# Side-chain requirements of a minibinder for a Microcella dihydrofolate reductase family protein

A histidine on one of the target's helices stood out at the binding site, where it met both side chains and backbone of the starting design. The target was a dihydrofolate reductase family protein from Microcella, and the design was a 63-residue minibinder. The structures are models, and every gain, loss or lack of effect described here was estimated by computation rather than measured.

Target sequence: MRELIYFIATSIDGRIADGDGATDGFSADPELYAALAREVPESIPAHLREALGARLDPARARWTTVIMGRRTYQPALDAGIASPYAPLEQIVVSRTLRPSGAEGEPRFASDPVAVVRELREREGGGIWLCGGGELAGALADEIDRLIVKVNPVLLGDGVPLVGGPAMPGPWRLESTRTLPGGVVMTEYVRARG

Starting binder sequence: MSAEEKIKEFEEILKTAAAKLGDAEEELEELLDEIEDGGYSDEETLKKLRKFFKKLVFKVFRI

A model of the two together, with the target as the first chain:
Amino acid sequence: MRELIYFIATSIDGRIADGDGATDGFSADPELYAALAREVPESIPAHLREALGARLDPARARWTTVIMGRRTYQPALDAGIASPYAPLEQIVVSRTLRPSGAEGEPRFASDPVAVVRELREREGGGIWLCGGGELAGALADEIDRLIVKVNPVLLGDGVPLVGGPAMPGPWRLESTRTLPGGVVMTEYVRARG
Amino acid sequence: MSAEEKIKEFEEILKTAAAKLGDAEEELEELLDEIEDGGYSDEETLKKLRKFFKKLVFKVFRI
């Protein structure tokens, strides 16, 4: 069945953004993004794919759908980019955003658990949970795989990887390795006890 | 790879990405003109280009 994969950057101390919601403390090393473009091209925003040589191959892609919270989507919207991860199927979780009619606009949904369960009943690749912490908290019991890109910074009082109360679950380490820019990528799978 | 080669490669990456975003293309042109006129060291130039790349990355991706 379709996996829900939380693929995201964190600080060493488990924050996905600083106290102001900014991520500009994370690495923006071109070598890092070139490596990501080769290995996980489906994680690269559409406006950067050509520049980084990212080539989407549906047969190799780890996901074909991305789900994001309002705060994760808002920067693209503010920049006039309605479809930041085209051609992925895109879903934005918000109770307030309304379709504008823009070409390639994501589906807006208010119930993230219902959406994920609906997607699992359909054919498709994995489902990328792009962020942020509140959405991850709401989907905590649904997450099958966690892939964290640990950046060499401490953010302190920032946005946690998973917001709100989350149940501890057994997680099994599947892989860990380094990427350019001092980044460590770790992959965990939800274990059954 | 030399600093000069890194700068050339990086400038090509930025030009390609900025062409996808109209406002970014004009901003990049202004930055490249500033670099050409400014007499910056290679290290200073790479720092400016990296700052612009970070801006392009985080225009869409807050996390």

The binder approached that histidine, H47, and the surrounding surface with its first and third helices and adjoining loops. Each mutant was made from the running best, initially the starting design, and compared with it. Mutations always refer to the binder and came in pairs, so neither partner could be judged alone.

## 1. L21->W and F53->T

The mutant combining L21->W and F53->T was predicted to bind worse. The binder's loop residue L21 had rested against target H47 and I81, and its F53, in helix 3, against target A28, P30 and Y33. No reliable pose emerged. Tryptophan may have crowded the first site, or threonine underfilled the second.

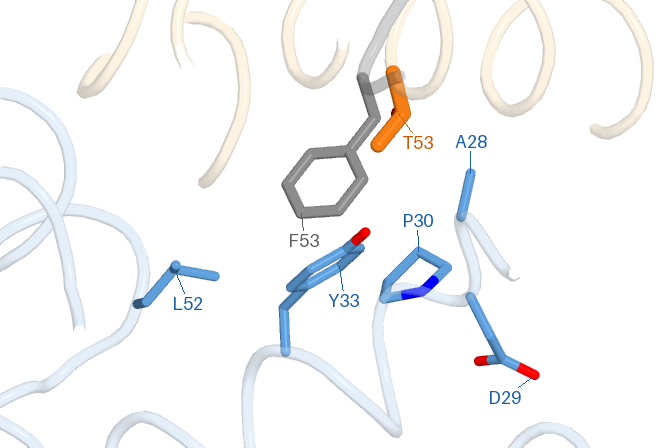
F53->T beside target A28, D29, P30, Y33 and L52, with the old side chain gray, the new one orange and target residues blue. Dashes in these pictures mark polar contacts in a single prediction; the discussion ignores those that don't recur across predictions.

## 2. A17->S and K54->H

A17->S with K54->H underperformed in silico. The binder's A17, in helix 1, had only grazed the target, whereas its K54, in helix 3, had hydrogen-bonded to the backbone of target D24 and lain against D24 and A28. Histidine may lack the reach for that bond, although the mutant could not be placed with confidence.

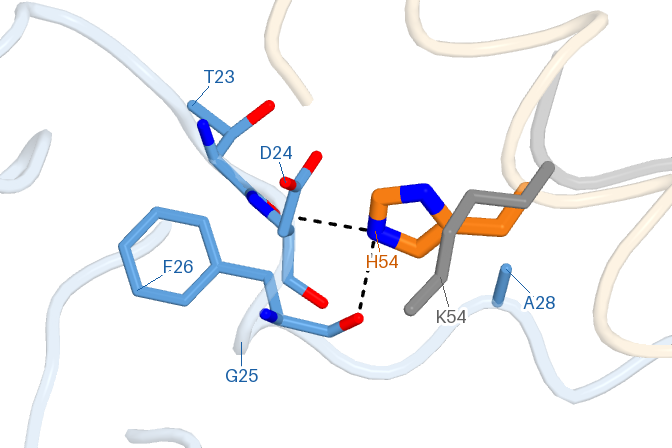
K54->H with target T23, D24, G25, F26 and A28.

## 3. D23->G and F61->H

Together, D23->G and F61->H were predicted to boost binding greatly. Binder loop position 23 made no stable contact in either form. In the C-terminal loop, H61 kept the phenylalanine's packing on target P45 and added packing and a hydrogen bond with target Y85, suggesting that a polar ring suited this pocket. The binder's R50 also formed a salt bridge with target E31. This mutant became the running best.

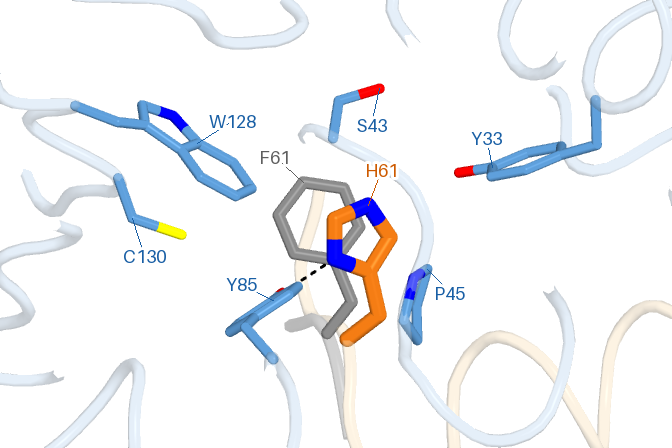
F61->H among target Y33, S43, P45, Y85, W128 and C130.

## 4. K20->T and V60->Y

K20->T and V60->Y came out far behind in the prediction. In helix 1, threonine hydrogen-bonded to the backbone of target H47 but gave up the lysine's salt bridge with target E50. In helix 3, V60 had nestled among target P45, H47, A76, I81 and P84. Tyrosine, perhaps too large for that hollow, lay instead against target A79 and I81 and made a backbone hydrogen bond with A76.

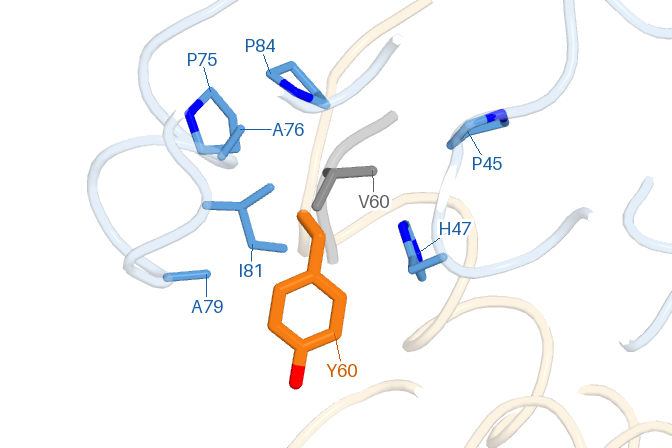
V60->Y with target P45, H47, P75, A76, A79, I81 and P84.

## 5. F10->S and V60->T

A weaker binder was expected from F10->S and V60->T. The binder's F10, in helix 1, had covered target P30, which serine scarcely reached. T60 kept most of the valine's contacts, apart from target P45, but brought a hydroxyl into largely nonpolar surroundings. Either loss of hydrophobic character could have contributed.

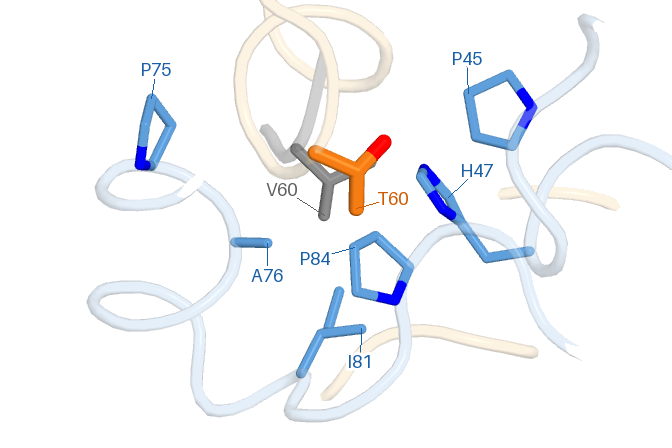
V60->T with target P45, H47, P75, A76, I81 and P84.

## 6. T16->I and D42->K

The mutant carrying T16->I and D42->K was predicted to bind better. In helix 1, isoleucine touched target E50 and A51 as threonine had, possibly burying more nonpolar surface. Position 42, in helix 3, made no lasting contact, though lysine might have suited this acidic target at a distance. The contacts gave no clear explanation. Both mutations passed into the running best.

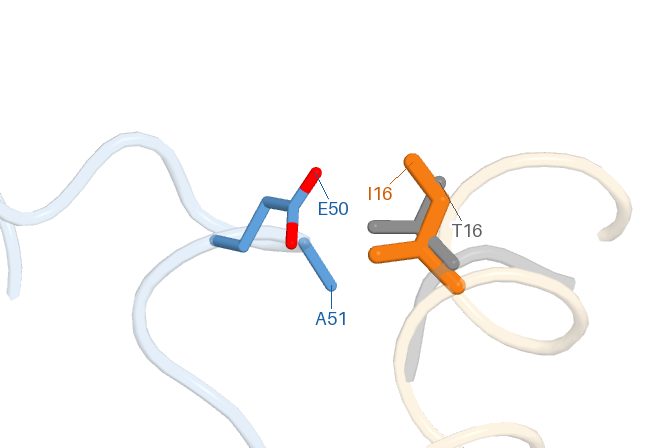
T16->I beside target E50 and A51.

## 7. L21->I and R62->P

L21->I and R62->P were predicted to diminish binding. The binder's I21 still leaned on target H47. Its loop residue R62, however, had hydrogen-bonded with target G21 and T23 and packed against P75, while proline merely brushed the surface. Proline's short ring and lack of a backbone NH offered a plausible reason.

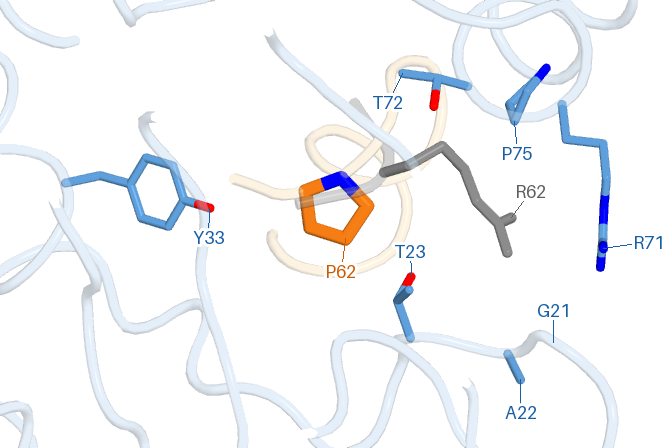
R62->P with target G21, A22, T23, Y33, R71, T72 and P75.

## 8. K20->L and F53->M

With K20->L and F53->M, the design underperformed badly in silico. No dependable pose was obtained. Leucine could not have renewed the salt bridge with target E50, and flexible methionine may have substituted poorly for a flat ring spanning target A28, D29, P30, Y33 and L52.

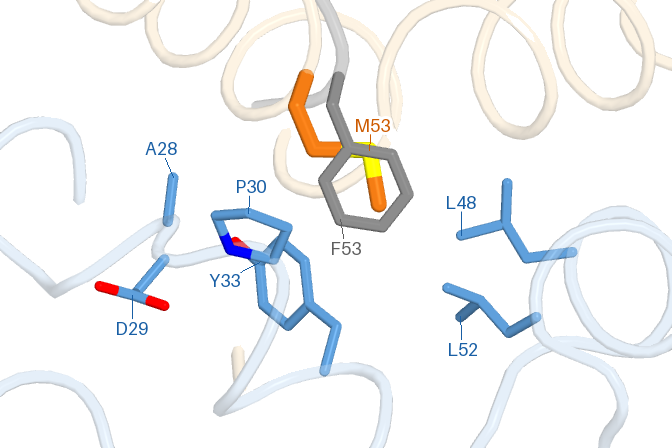
F53->M with target A28, D29, P30, Y33, L48 and L52.

## 9. K20->E and K59->T

The pairing of K20->E and K59->T was predicted to bind much worse. The binder's E20 still touched target H47, but placed a negative charge near target E50, where lysine had formed a salt bridge. Position 59, in helix 3, only skimmed the target before and after, making the charge reversal the likelier cause.

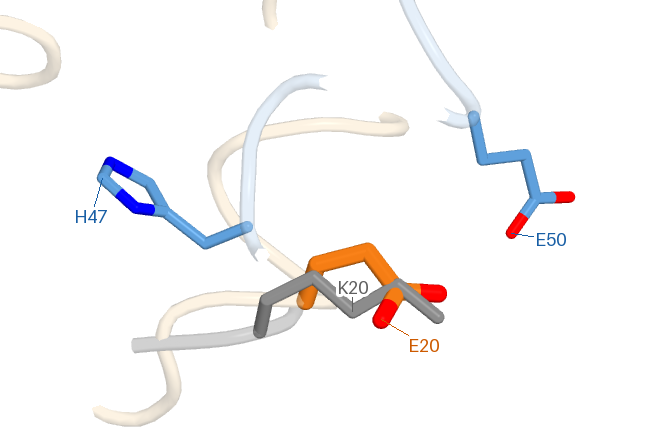
K20->E beside target H47 and E50.

## 10. F10->I and I63->Q

F10->I and I63->Q came out ahead in the prediction. The binder's I10 retained target P30 while releasing E31. At the C-terminus, glutamine kept the isoleucine's contact with target I8 and backbone hydrogen bond to K149, and traded packing on target A9, I16 and T23 for T72 and C130. It also hydrogen-bonded to target Y85 and, backbone to backbone, to A9. A neutral amide seemed well matched to this partly polar pocket. This mutant took over as the running best.

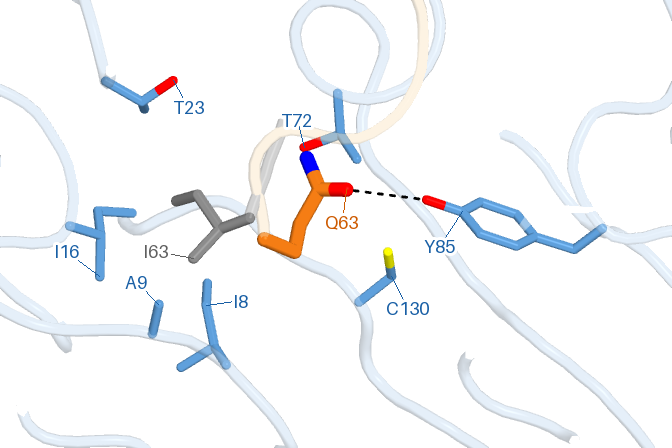
I63->Q among target I8, A9, I16, T23, T72, Y85 and C130.

## 11. F53->W and Q63->D

F53->W with Q63->D was expected to be a far weaker binder. Tryptophan kept target P30, Y33 and L52, reached L48 and hydrogen-bonded to the backbone of A28, but the binder's H61 lost its packing on target Y33 and P45. The shorter, charged D63 made only glancing contacts and none of the glutamine's hydrogen bonds. The binder's tail appeared to have been unseated.

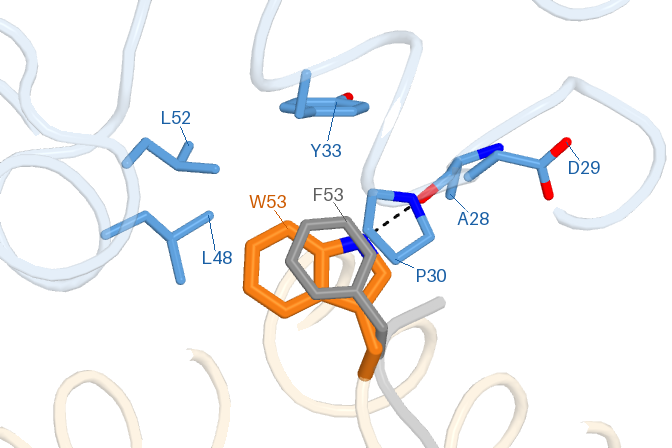
F53->W with target A28, D29, P30, Y33, L48 and L52.

## 12. K20->F and Q63->M

A large drop in binding was predicted for K20->F and Q63->M. Phenylalanine lay against target H47 and E50 but offered no charge for the salt bridge. Methionine, similar to glutamine in length, lost its hydrogen bonds and just grazed target I8. Nonpolar bulk apparently could not make up for the lost polar interactions.

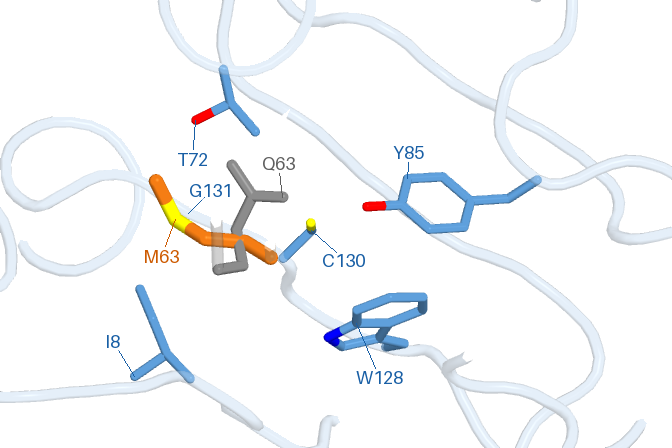
Q63->M with target I8, T72, Y85, W128, C130 and G131.

## 13. K20->L and F53->G

K20->L and F53->G fell far behind in the prediction. The model found no convincing placement. The charge facing target E50 was again absent, while glycine removed the ring that had covered target P30 and Y33 and may also have loosened the binder's third helix.

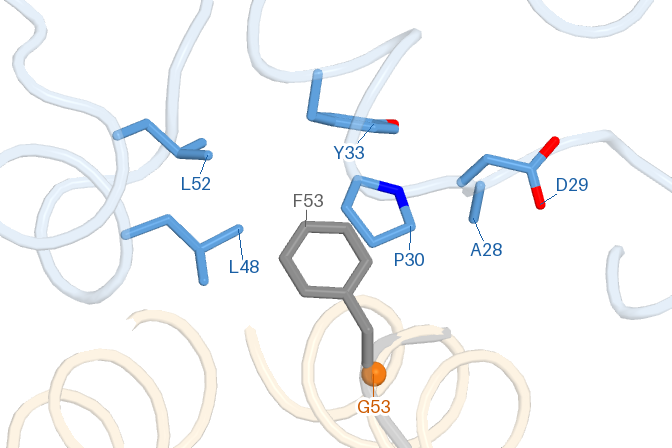
F53->G, laid onto the earlier design's pose, with target A28, D29, P30, Y33, L48 and L52.

## 14. R50->E and K54->F

R50->E and K54->F, both in helix 3, were predicted to diminish binding sharply. Glutamate touched target P30 but forfeited the arginine's salt bridge with target E31. Phenylalanine packed against target T23, D24 and A28, yet could not donate the lysine's hydrogen bonds to the backbone of D24 and F26. Removing positive charge beside this acidic stretch probably counted against the mutant.

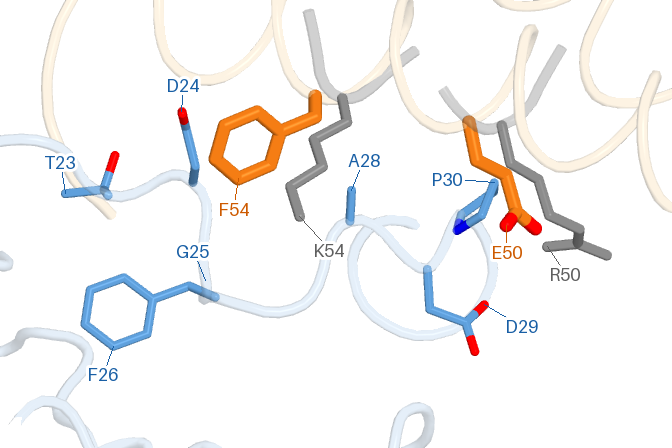
K54->F and R50->E along target T23, D24, G25, F26, A28, D29 and P30.

## 15. A17->L and V60->I

The mutant with A17->L and V60->I was predicted to bind far worse. Both larger side chains reached target L48, and I60 also met I81, but it left the valine's partners, target H47 and A76. The binder's L21 lost target H47 and I81, and its L56 lost a backbone hydrogen bond to H47. The added bulk may have pushed the binder away from the histidine.

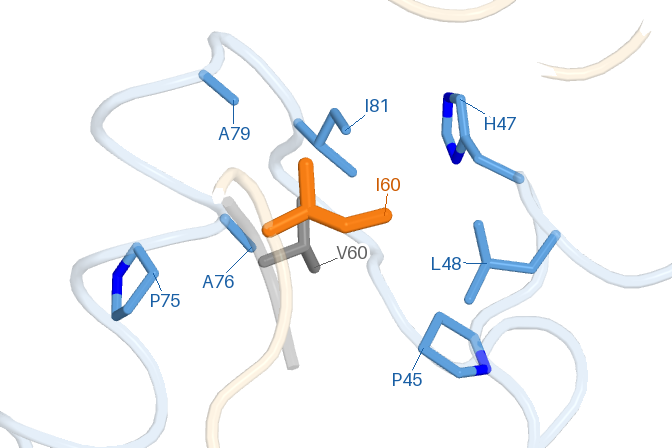
V60->I with target P45, H47, L48, P75, A76, A79 and I81.

## 16. A17->H and K54->V

A17->H and K54->V underperformed by a wide margin in silico. Without a trustworthy pose, the cause remained uncertain. Histidine may have been too large where alanine had sat near target H47, L48 and A51, and valine had no side-chain donor for the backbone of target D24 and F26.

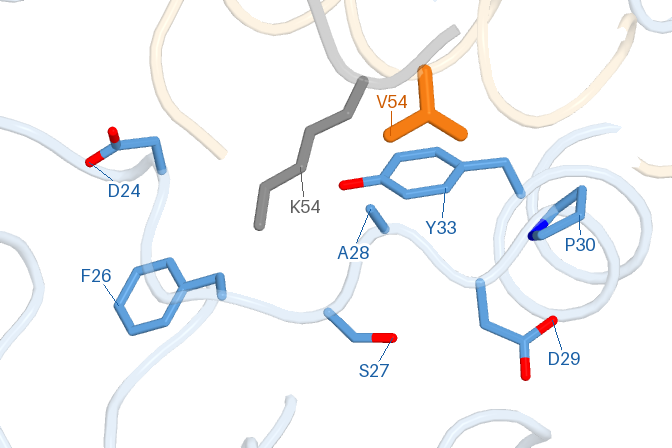
K54->V with target D24, F26, S27, A28, D29, P30 and Y33.

## 17. L56->Q and R62->P

L56->Q with R62->P was expected to be a weaker binder. In helix 3, Q56 preserved the hydrogen bond to target H47, which was made through the binder's backbone. P62 lost the arginine's packing on target T23 and P75, and the neighboring H61 lost its packing on target Y33 and P45. Proline again seemed to disturb the tail.

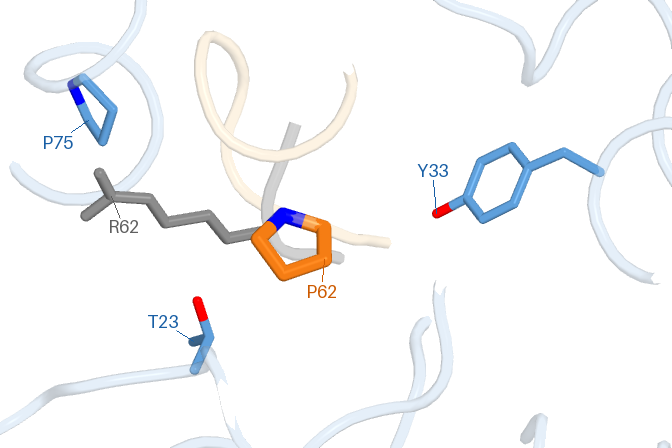
R62->P beside target T23, Y33 and P75.

## 18. I16->M and F58->L

I16->M and F58->L left predicted binding essentially unchanged. Methionine kept the isoleucine's contacts with target E50 and A51. In helix 3, F58 had spread over target T23, D24, F26 and A28, whereas leucine met only D24. New contacts from the binder's K59 to target A76 and A79 may have compensated. The running best was retained.

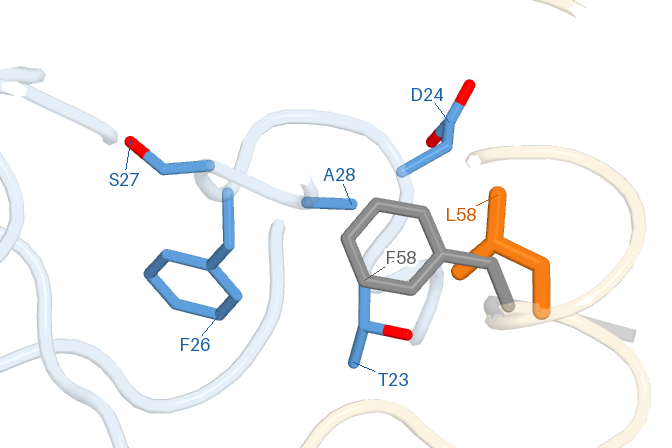
F58->L with target T23, D24, F26, S27 and A28.

## The resulting design

The best design overall was mutant 10, which carried F10->I, T16->I, D23->G, D42->K, F61->H and I63->Q. It was predicted to bind far better than the starting design, with a confidently modelled interface.

Final binder sequence: MSAEEKIKEIEEILKIAAAKLGGAEEELEELLDEIEDGGYSKEETLKKLRKFFKKLVFKVHRQ

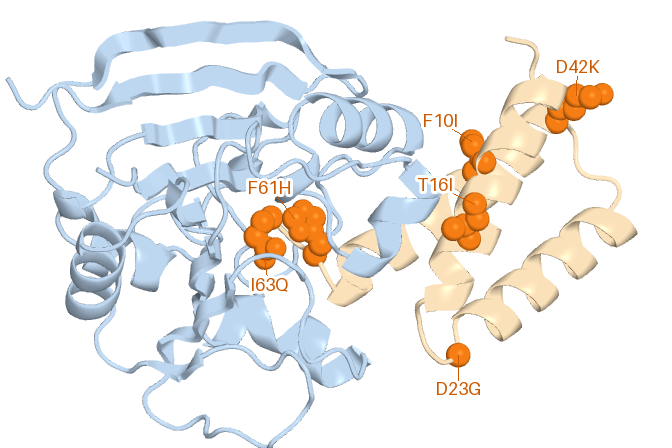
The whole final complex, with the target pale blue, the binder pale orange and the side chains that differ from the start as orange spheres.

## What the predictions favored

The predictions favored positive side chains facing the target's acidic surface: binder K20 at target E50, R50 at target E31, and K54 at the backbone of target D24 and F26. In the tail, they favored neutral hydrogen-bonding groups, with binder H61 and Q63 both engaging target Y85, and R62 lying between them.

Nonpolar positions appeared to need the right size. The preferred set was binder F53 over target P30 and Y33, a compact V60 and small A17 near target H47, L21 against target H47 and I81, and a hydrophobic residue at position 10 over target P30. Binder positions 16 and 58 tolerated a joint change to other nonpolar residues.

Subject to the pairing of mutations, the predictions argued against removing the binder's positive charge at 20, 50 or 54, replacing F53, enlarging 17 or 60, introducing proline at 62, or exchanging Q63 for aspartate or methionine.